The target is a bacterial protein annotated as a putative transcriptional regulator with C-terminal CBS domains, and the sequence used here may be just one domain of it.

Target sequence: MSIAFEKLKARLLANPKVKAEYDALAPEFEIAAELLRARLRAGLSQAELAARMGTSQSTIARLENGQTLPSTKTLLRFAEATGSKMHVRLSAA

Starting design, an 85-residue minibinder: SEEEAEAEEAQLSEEERKALREEANAIAAKIKEKLEKMTMEEAVELLEELVEEVEYNEKNGSAADRVVARRVAVMALKHIEGIFQ

The two are predicted to dock like this:
Amino acid sequence: MSIAFEKLKARLLANPKVKAEYDALAPEFEIAAELLRARLRAGLSQAELAARMGTSQSTIARLENGQTLPSTKTLLRFAEATGSKMHVRLSAA
Amino acid sequence: SEEEAEAEEAQLSEEERKALREEANAIAAKIKEKLEKMTMEEAVELLEELVEEVEYNEKNGSAADRVVARRVAVMALKHIEGIFQ
Repeated sequence: MSIAFEKLKARLLANPKVKAEYDALAPEFEIAAELLRARLRAGLSQAELAARMGTSQSTIARLENGQTLPSTKTLLRFAEATGSKMHVRLSAA
Repeated sequence: SEEEAEAEEAQLSEEERKALREEANAIAAKIKEKLEKMTMEEAVELLEELVEEVEYNEKNGSAADRVVARRVAVMALKHIEGIFQ
């Protein structure tokens, strides 16, 4: 990422209320971000991934926007369709 | 005062908070669509506008304005990371 981006990120997160929002979004948003990365890494459109998963393009969009918390089954299907491997880690705070 | 602003936000009900999250989610989804068509330089300019909006609303906005602006900026930041990494 650019230096300008990193400076804006730091400026934004320096606000404690923003940091609180960032932390509150972390699980749902981190899952959504990982799903987006997996699709892009595989070189797939949302439509192509939806076809592989037997679902709709709008379902993929909702998952990638963090608006739907995916089930473990959905995560495994997403991983399989993108050639990814699901690995879960719970780290100390 | 900061204490008054904090108290105002704390008085939001869970139903109000959920509605504000949904509003922010919808705005951020539209921002993601725009970001997908942008260069990194354009995306940084958009993020700066969102950061400035957060700062403006901290000073001048209602509790609802503050909550929505913060969430939109955070979600936009994460979308940029996902698109341009």

The site lay mainly along the target's N-terminal helices, where F5, L8, L12, V18, Y22, L25 and F29 formed a hydrophobic surface bordered by the charged K9, R11, K17 and E21. A smaller patch ran from E64 to Q67. The starting binder met this surface chiefly with helices 3 and 4.

All structures and binding effects here were predicted by a model, and experiments might show otherwise. Each step mutated the incumbent, the best design up to that point, and was judged against it.

## Step 1: E6P+E48D

Scoring E6P+E48D suggested unchanged binding to the target. In binder helix 1, proline gave up the salt bridge from E6 to target K17. In helix 3, the shorter D48 still lay against target L8 and now paired with R11. The loss and gain may have offset each other, and the starting design remained the incumbent.

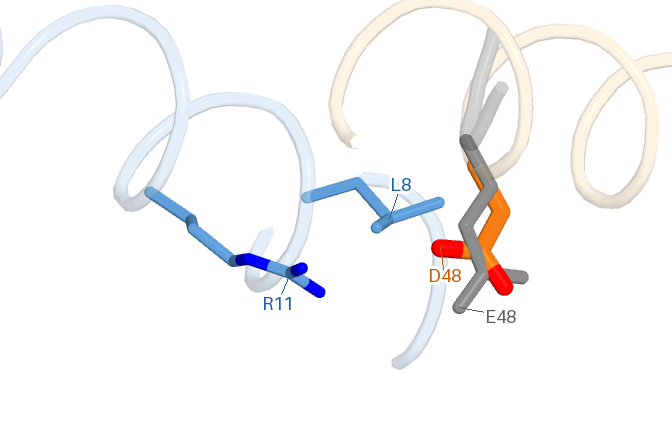
E48D beside target L8 and R11, with the old side chain gray, the new one orange and target residues blue. Only one of the repeated predictions is pictured each time, with dashes for its possible hydrogen bonds; the text counts only contacts that most of the models share.

## Step 2: M40F+E58N

Bearing M40F+E58N, the binder was predicted to bind with unchanged strength. F40, in helix 3, covered target M1 and F5 as methionine had, so the ring apparently added little. Binder position 58 only grazed target N15, whether as acid or amide. Neither mutation was kept.

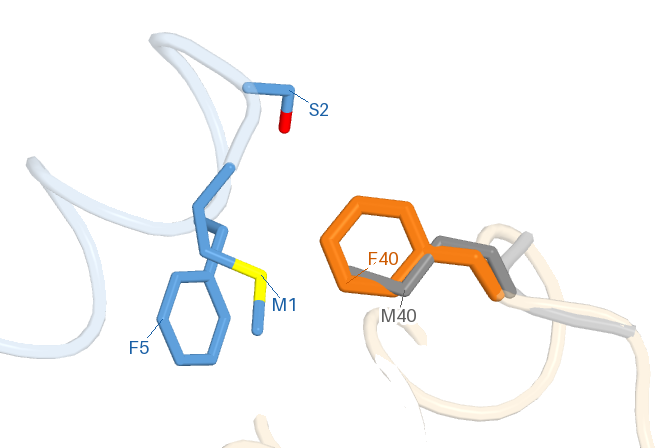
M40F with target M1, S2 and F5.

## Step 3: M75R

With M75R, the binder was expected to bind just as before, and the incumbent stayed. This helix 4 position rested on target F29. Arginine kept that contact, plausibly through its long aliphatic stem, and hydrogen-bonded to the backbone of target N65, while binder K32 lost its own bond to that residue.

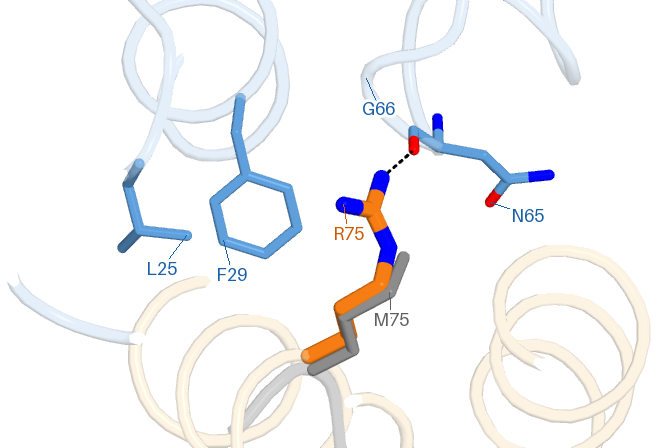
M75R among target L25, F29, N65 and G66.

## Step 4: L47F+E55A

Engineered into the incumbent, L47F+E55A preserved predicted binding. In helix 3, the larger F47 extended leucine's contacts with target F5 and L8 to include K9 and L12, while alanine removed the salt bridge from E55 to target R11. Either the extra packing paid for the bridge or neither mattered much. The pair was set aside.

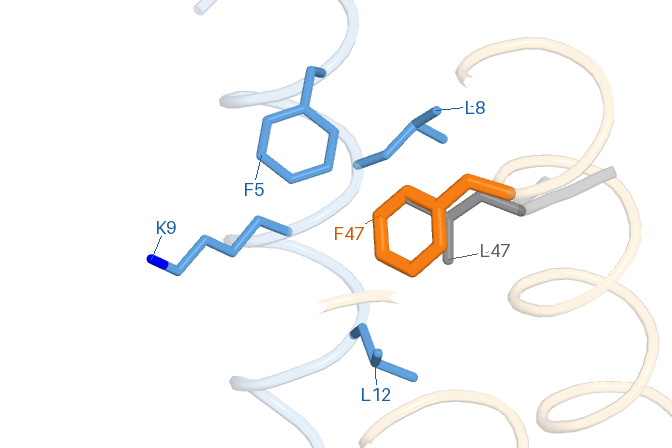
L47F with target F5, L8, K9 and L12.

## Step 5: E52D+R71K

For E52D+R71K, computed affinity stayed level with the incumbent, which remained in place. D52, in helix 3, formed a salt bridge with target R11, which glutamate had only brushed. K71, in helix 4, kept arginine's bridge to target E21 but no longer reached L25. Again, a new ion pair with R11 came without a net gain.

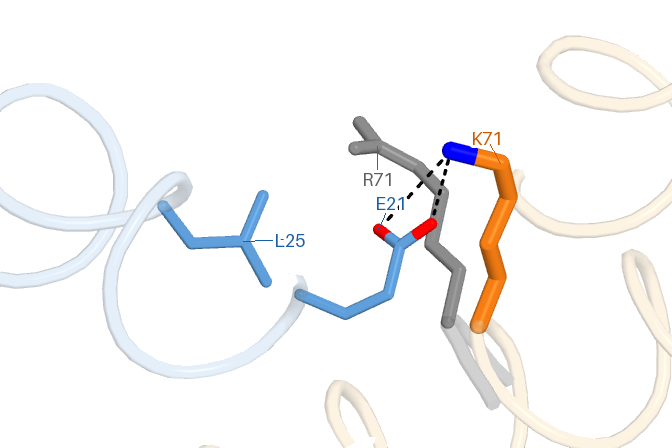
R71K beside target E21 and L25.

## Step 6: V54M

The calculation for V54M pointed to unchanged binding, and it was not adopted. Valine in helix 3 had touched target L12, whereas the longer methionine lay on V18. This looked like an even trade of hydrophobic contacts, and new polar links elsewhere to target N15 and K17 brought no evident benefit.

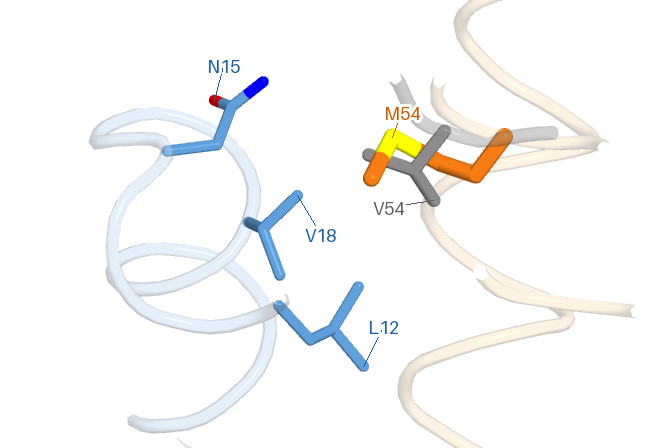
V54M with target L12, N15 and V18.

## Step 7: Q85K

Carrying Q85K, the binder bound with the same modelled strength. Its C-terminal glutamine had hydrogen-bonded to target R37, while lysine made only glancing contact with M1. A bond from a chain end, which is often mobile, was probably worth little. The incumbent stood.

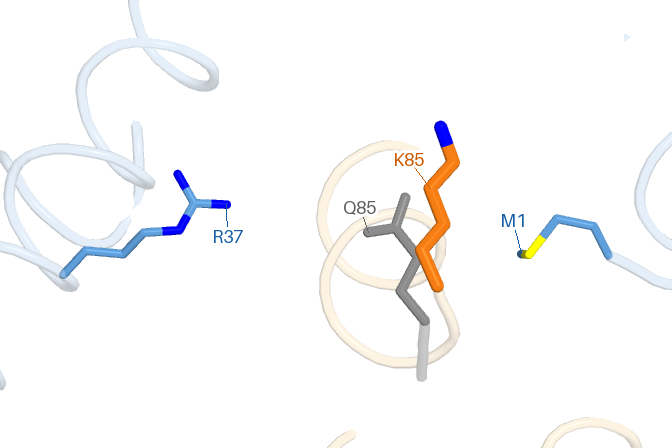
Q85K with target M1 and R37.

## Step 8: K32P+E81Q

With K32P+E81Q, the binder was predicted to hold the target much as before. In helix 2, proline exchanged lysine's polar links to target E64 and N65 for packing against L36, a change tolerated here despite proline's tendency to disrupt helices. In helix 4, Q81 stayed on target F5 and replaced the salt bridge to K9 with a hydrogen bond. Neither mutation went forward.

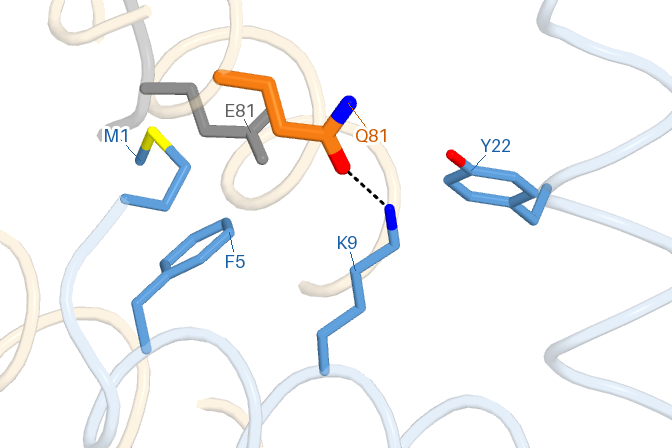
E81Q among target M1, F5, K9 and Y22.

## Step 9: V51I+A73R

Introduced together, V51I+A73R tightened predicted binding, and this design became the incumbent. In helix 3, valine had contacted target R11 and L12; isoleucine, one carbon larger, lay against L8 and L12. R73, in helix 4, kept alanine's contact with target L12.

A closer fit against the leucines is a reasonable explanation, but the mutations arrived together and other contacts shifted too. Binder E9 replaced E6 as the partner of target K17, and binder N25 gained a backbone hydrogen bond with target Q67.

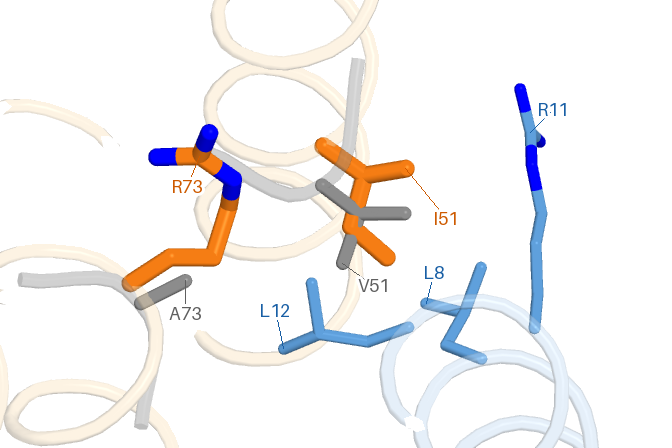
V51I+A73R with target L8, R11 and L12.

## Step 10: R70K

For R70K, predicted affinity fell below the incumbent's, so arginine stayed. R70, in helix 4, had lain against target K17 and V18 despite the nearby like charge, whereas lysine merely skimmed E21. Since both side chains are positive, arginine's reach and broad guanidinium group probably made the difference. Binder L47 also lost target F5, and binder E55 its bridge to R11.

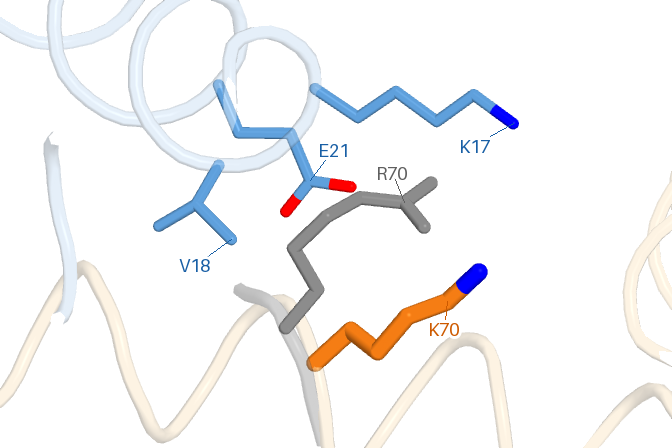
R70K beside target K17, V18 and E21.

## Step 11: R70M+V74K

Scoring R70M+V74K suggested far poorer binding, and the pair was dropped. The variant could not be placed reliably on the target, so its contacts are unknown. In the incumbent, V74 of helix 4 sat against target E21 and Y22. Burying a long, charged lysine there may have been costly even with an acid nearby, though losing R70 could also have contributed.

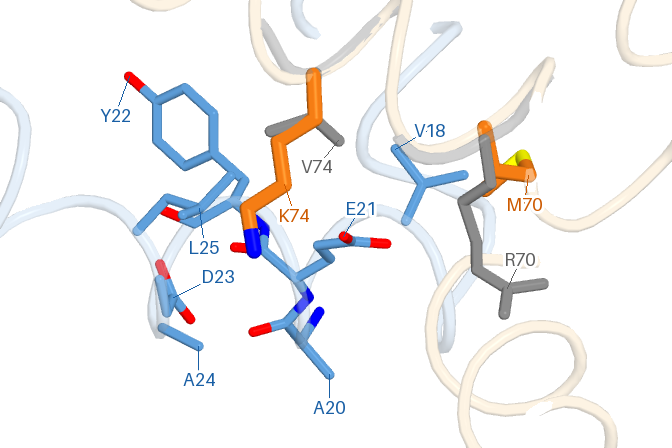
R70M+V74K overlaid on the earlier design's pose, with target V18 and A20 through L25.

## Step 12: M75Q

Bearing M75Q, the binder was predicted to bind far less strongly, and methionine was retained. Glutamine left target F29 and made only faint contact with N65 and Q67. Arginine had kept the F29 contact at no apparent cost, so this position seemed to need enough nonpolar chain to cover the ring, which glutamine supplies poorly.

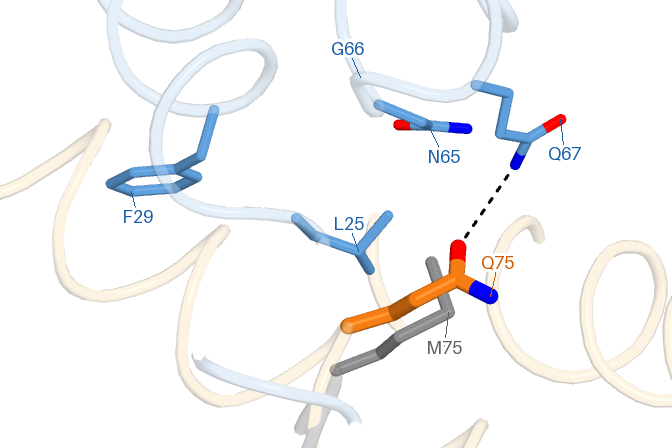
M75Q with target L25, F29, N65, G66 and Q67.

## Step 13: E58R+E81R

With E58R+E81R, the binder was expected to bind much less avidly, and neither mutation was kept. No dependable complex emerged. Binder E58 had lacked a steady partner, but E81 had packed against target F5 and Y22, hydrogen-bonded to Y22 and paired with K9. Repulsion between R81 and that lysine is the likelier cause, although the charge reversals were not tested separately.

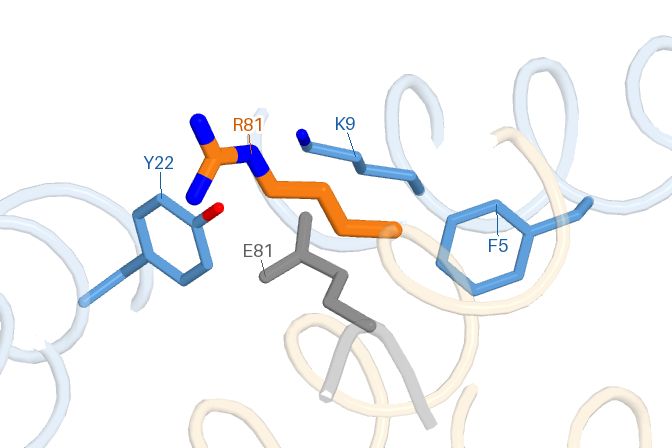
E81R overlaid on the earlier design's pose, with target F5, K9 and Y22.

## Step 14: N25F+L77K

Built into the incumbent, N25F+L77K greatly loosened predicted binding and was discarded. The model gave no trustworthy arrangement of the chains. L77, in helix 4, had nestled among target F5, K9 and Y22, where lysine would presumably bury a charge beside another positive one. N25, in helix 2, had contacted target Q67, so its replacement may share the blame.

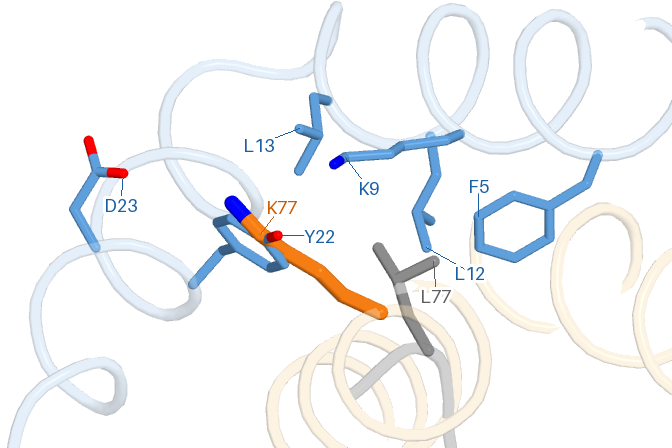
L77K overlaid on the earlier design's pose, with target F5, K9, L12, L13, Y22 and D23.

## Step 15: E55R

For E55R, computed affinity dropped far below the incumbent's, and glutamate stayed. The binder's placement became uncertain, but E55 had formed a salt bridge with target R11. Alanine had been tolerated here alongside L47F, so setting arginine against arginine probably did more harm than simply losing the bridge.

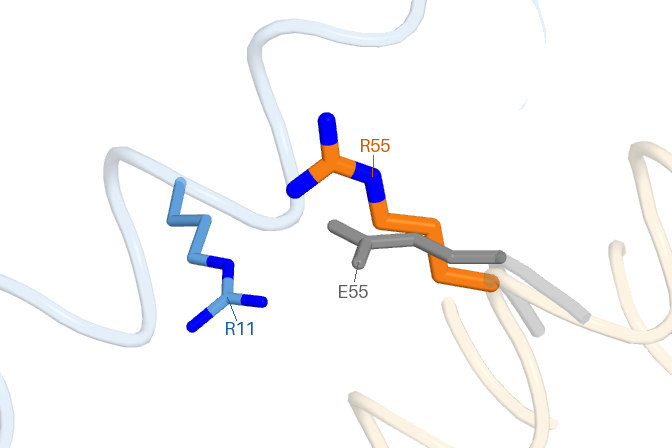
E55R overlaid on the earlier design's pose, with target R11.

## Step 16: I51V+E81Q

The calculation for I51V+E81Q indicated poorer binding, and the incumbent held. Valine kept target L12 but lost L8, while Q81 retained the hydrogen bond to target Y22 and met K9 without a charge. Because E81Q had been tolerated alongside K32P, and R73 was still present, the result hinted that I51 mattered, without isolating it.

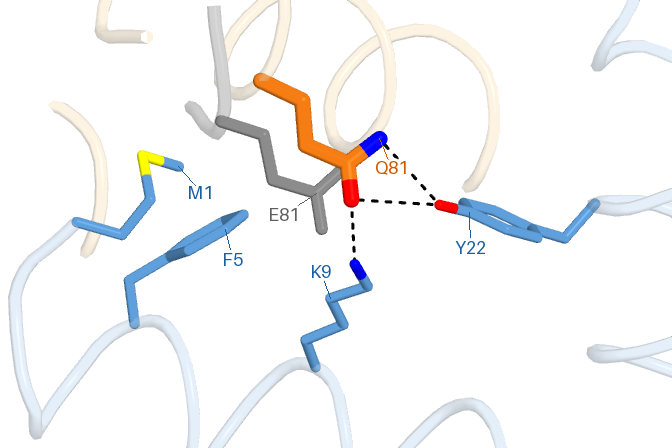
E81Q beside target M1, F5, K9 and Y22.

## Step 17: K78Y

Carrying K78Y, the binder was predicted to bind more strongly and became the incumbent. Lysine in helix 4 had touched target Y22 and F29. Tyrosine kept both, added L25 and A26, and hydrogen-bonded to the backbone of Y22 and A26. A broad ring with a polar tip seemed well suited to a hydrophobic surface with accessible backbone. The gain came even though binder E55 lost its bridge to target R11.

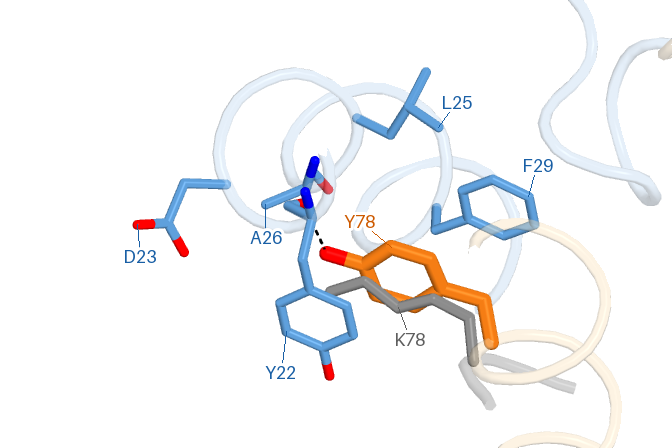
K78Y among target Y22, D23, L25, A26 and F29.

## Step 18: M75Q

With M75Q, now alongside Y78, the binder was expected to bind less avidly, so methionine stayed. This time glutamine remained on target F29, and the penalty was smaller than in step 12. An amide is presumably still a poorer partner for that ring than a thioether. Binder Y78 also lost its hydrogen bond to the backbone of target A26.

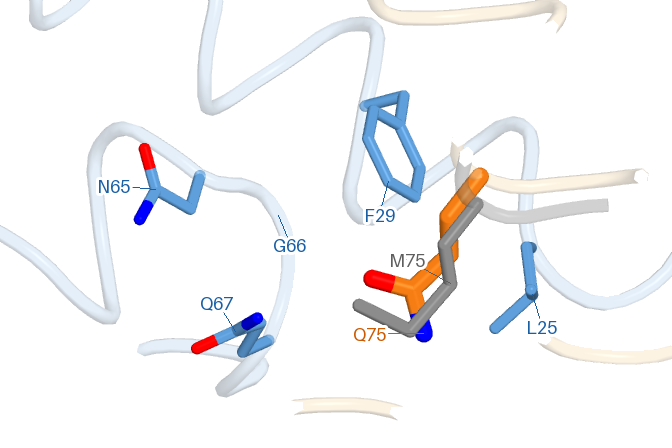
M75Q beside target L25, F29, N65, G66 and Q67.

## Step 19: M75Q+H79F

Engineered into the incumbent, M75Q+H79F sharply loosened modelled binding and was rejected. Q75 still touched target F29, but F79, one turn along helix 4, lost histidine's contact with that ring and kept only N65. Binder Y78 lost its packing on target L25 as well as its bond to A26. Comparison with step 18 suggested that H79F added damage in this background, perhaps by unsettling the cluster around F29.

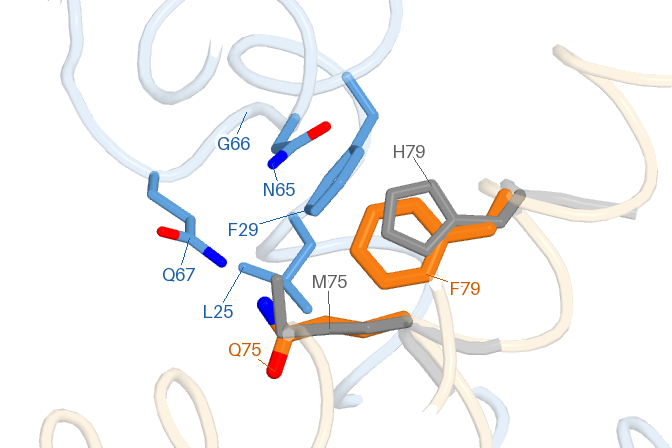
M75Q+H79F with target L25, F29, N65, G66 and Q67.

## What this target wants

The best design came from step 17. It carried V51I+A73R+K78Y and was predicted to bind far better than the starting design.

Final sequence: SEEEAEAEEAQLSEEERKALREEANAIAAKIKEKLEKMTMEEAVELLEELIEEVEYNEKNGSAADRVVARRVRVMALYHIEGIFQ

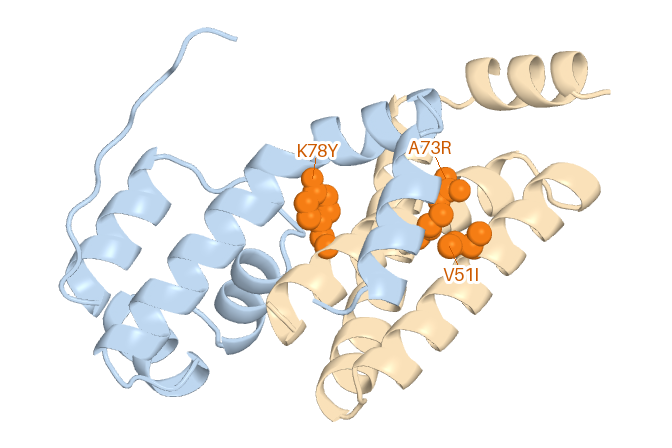
The whole final complex, with the target pale blue, the binder pale orange and side chains that differ from the start as orange spheres.

The predictions favored a continuous nonpolar face on binder helices 3 and 4. M40, V44, L47, I80 and F84 covered the target's M1, F5 and L8, isoleucine at 51 spanned L8 and L12, and V74 and L77 sat against Y22. Around target F29, they favored tyrosine at binder position 78, the only gain traced to a single mutation, with histidine at 79 and a long side chain at 75, either methionine or, in the starting background, arginine.

At the rim, the predictions favored arginine over lysine at binder position 70, although R70 had no steady contact in the final complex. Positions 55 and 81, facing target R11 and K9, suited glutamate, with neutral residues tolerated in some pairings. The changes to avoid were glutamine at 75 and arginine at 55 and, on the less certain evidence of paired mutations, phenylalanine at 79 and positive charge at 74, 77 or 81. Extra salt bridges at the edge brought no clear benefit, whereas both predicted gains came with broader packing on the target's hydrophobic surface.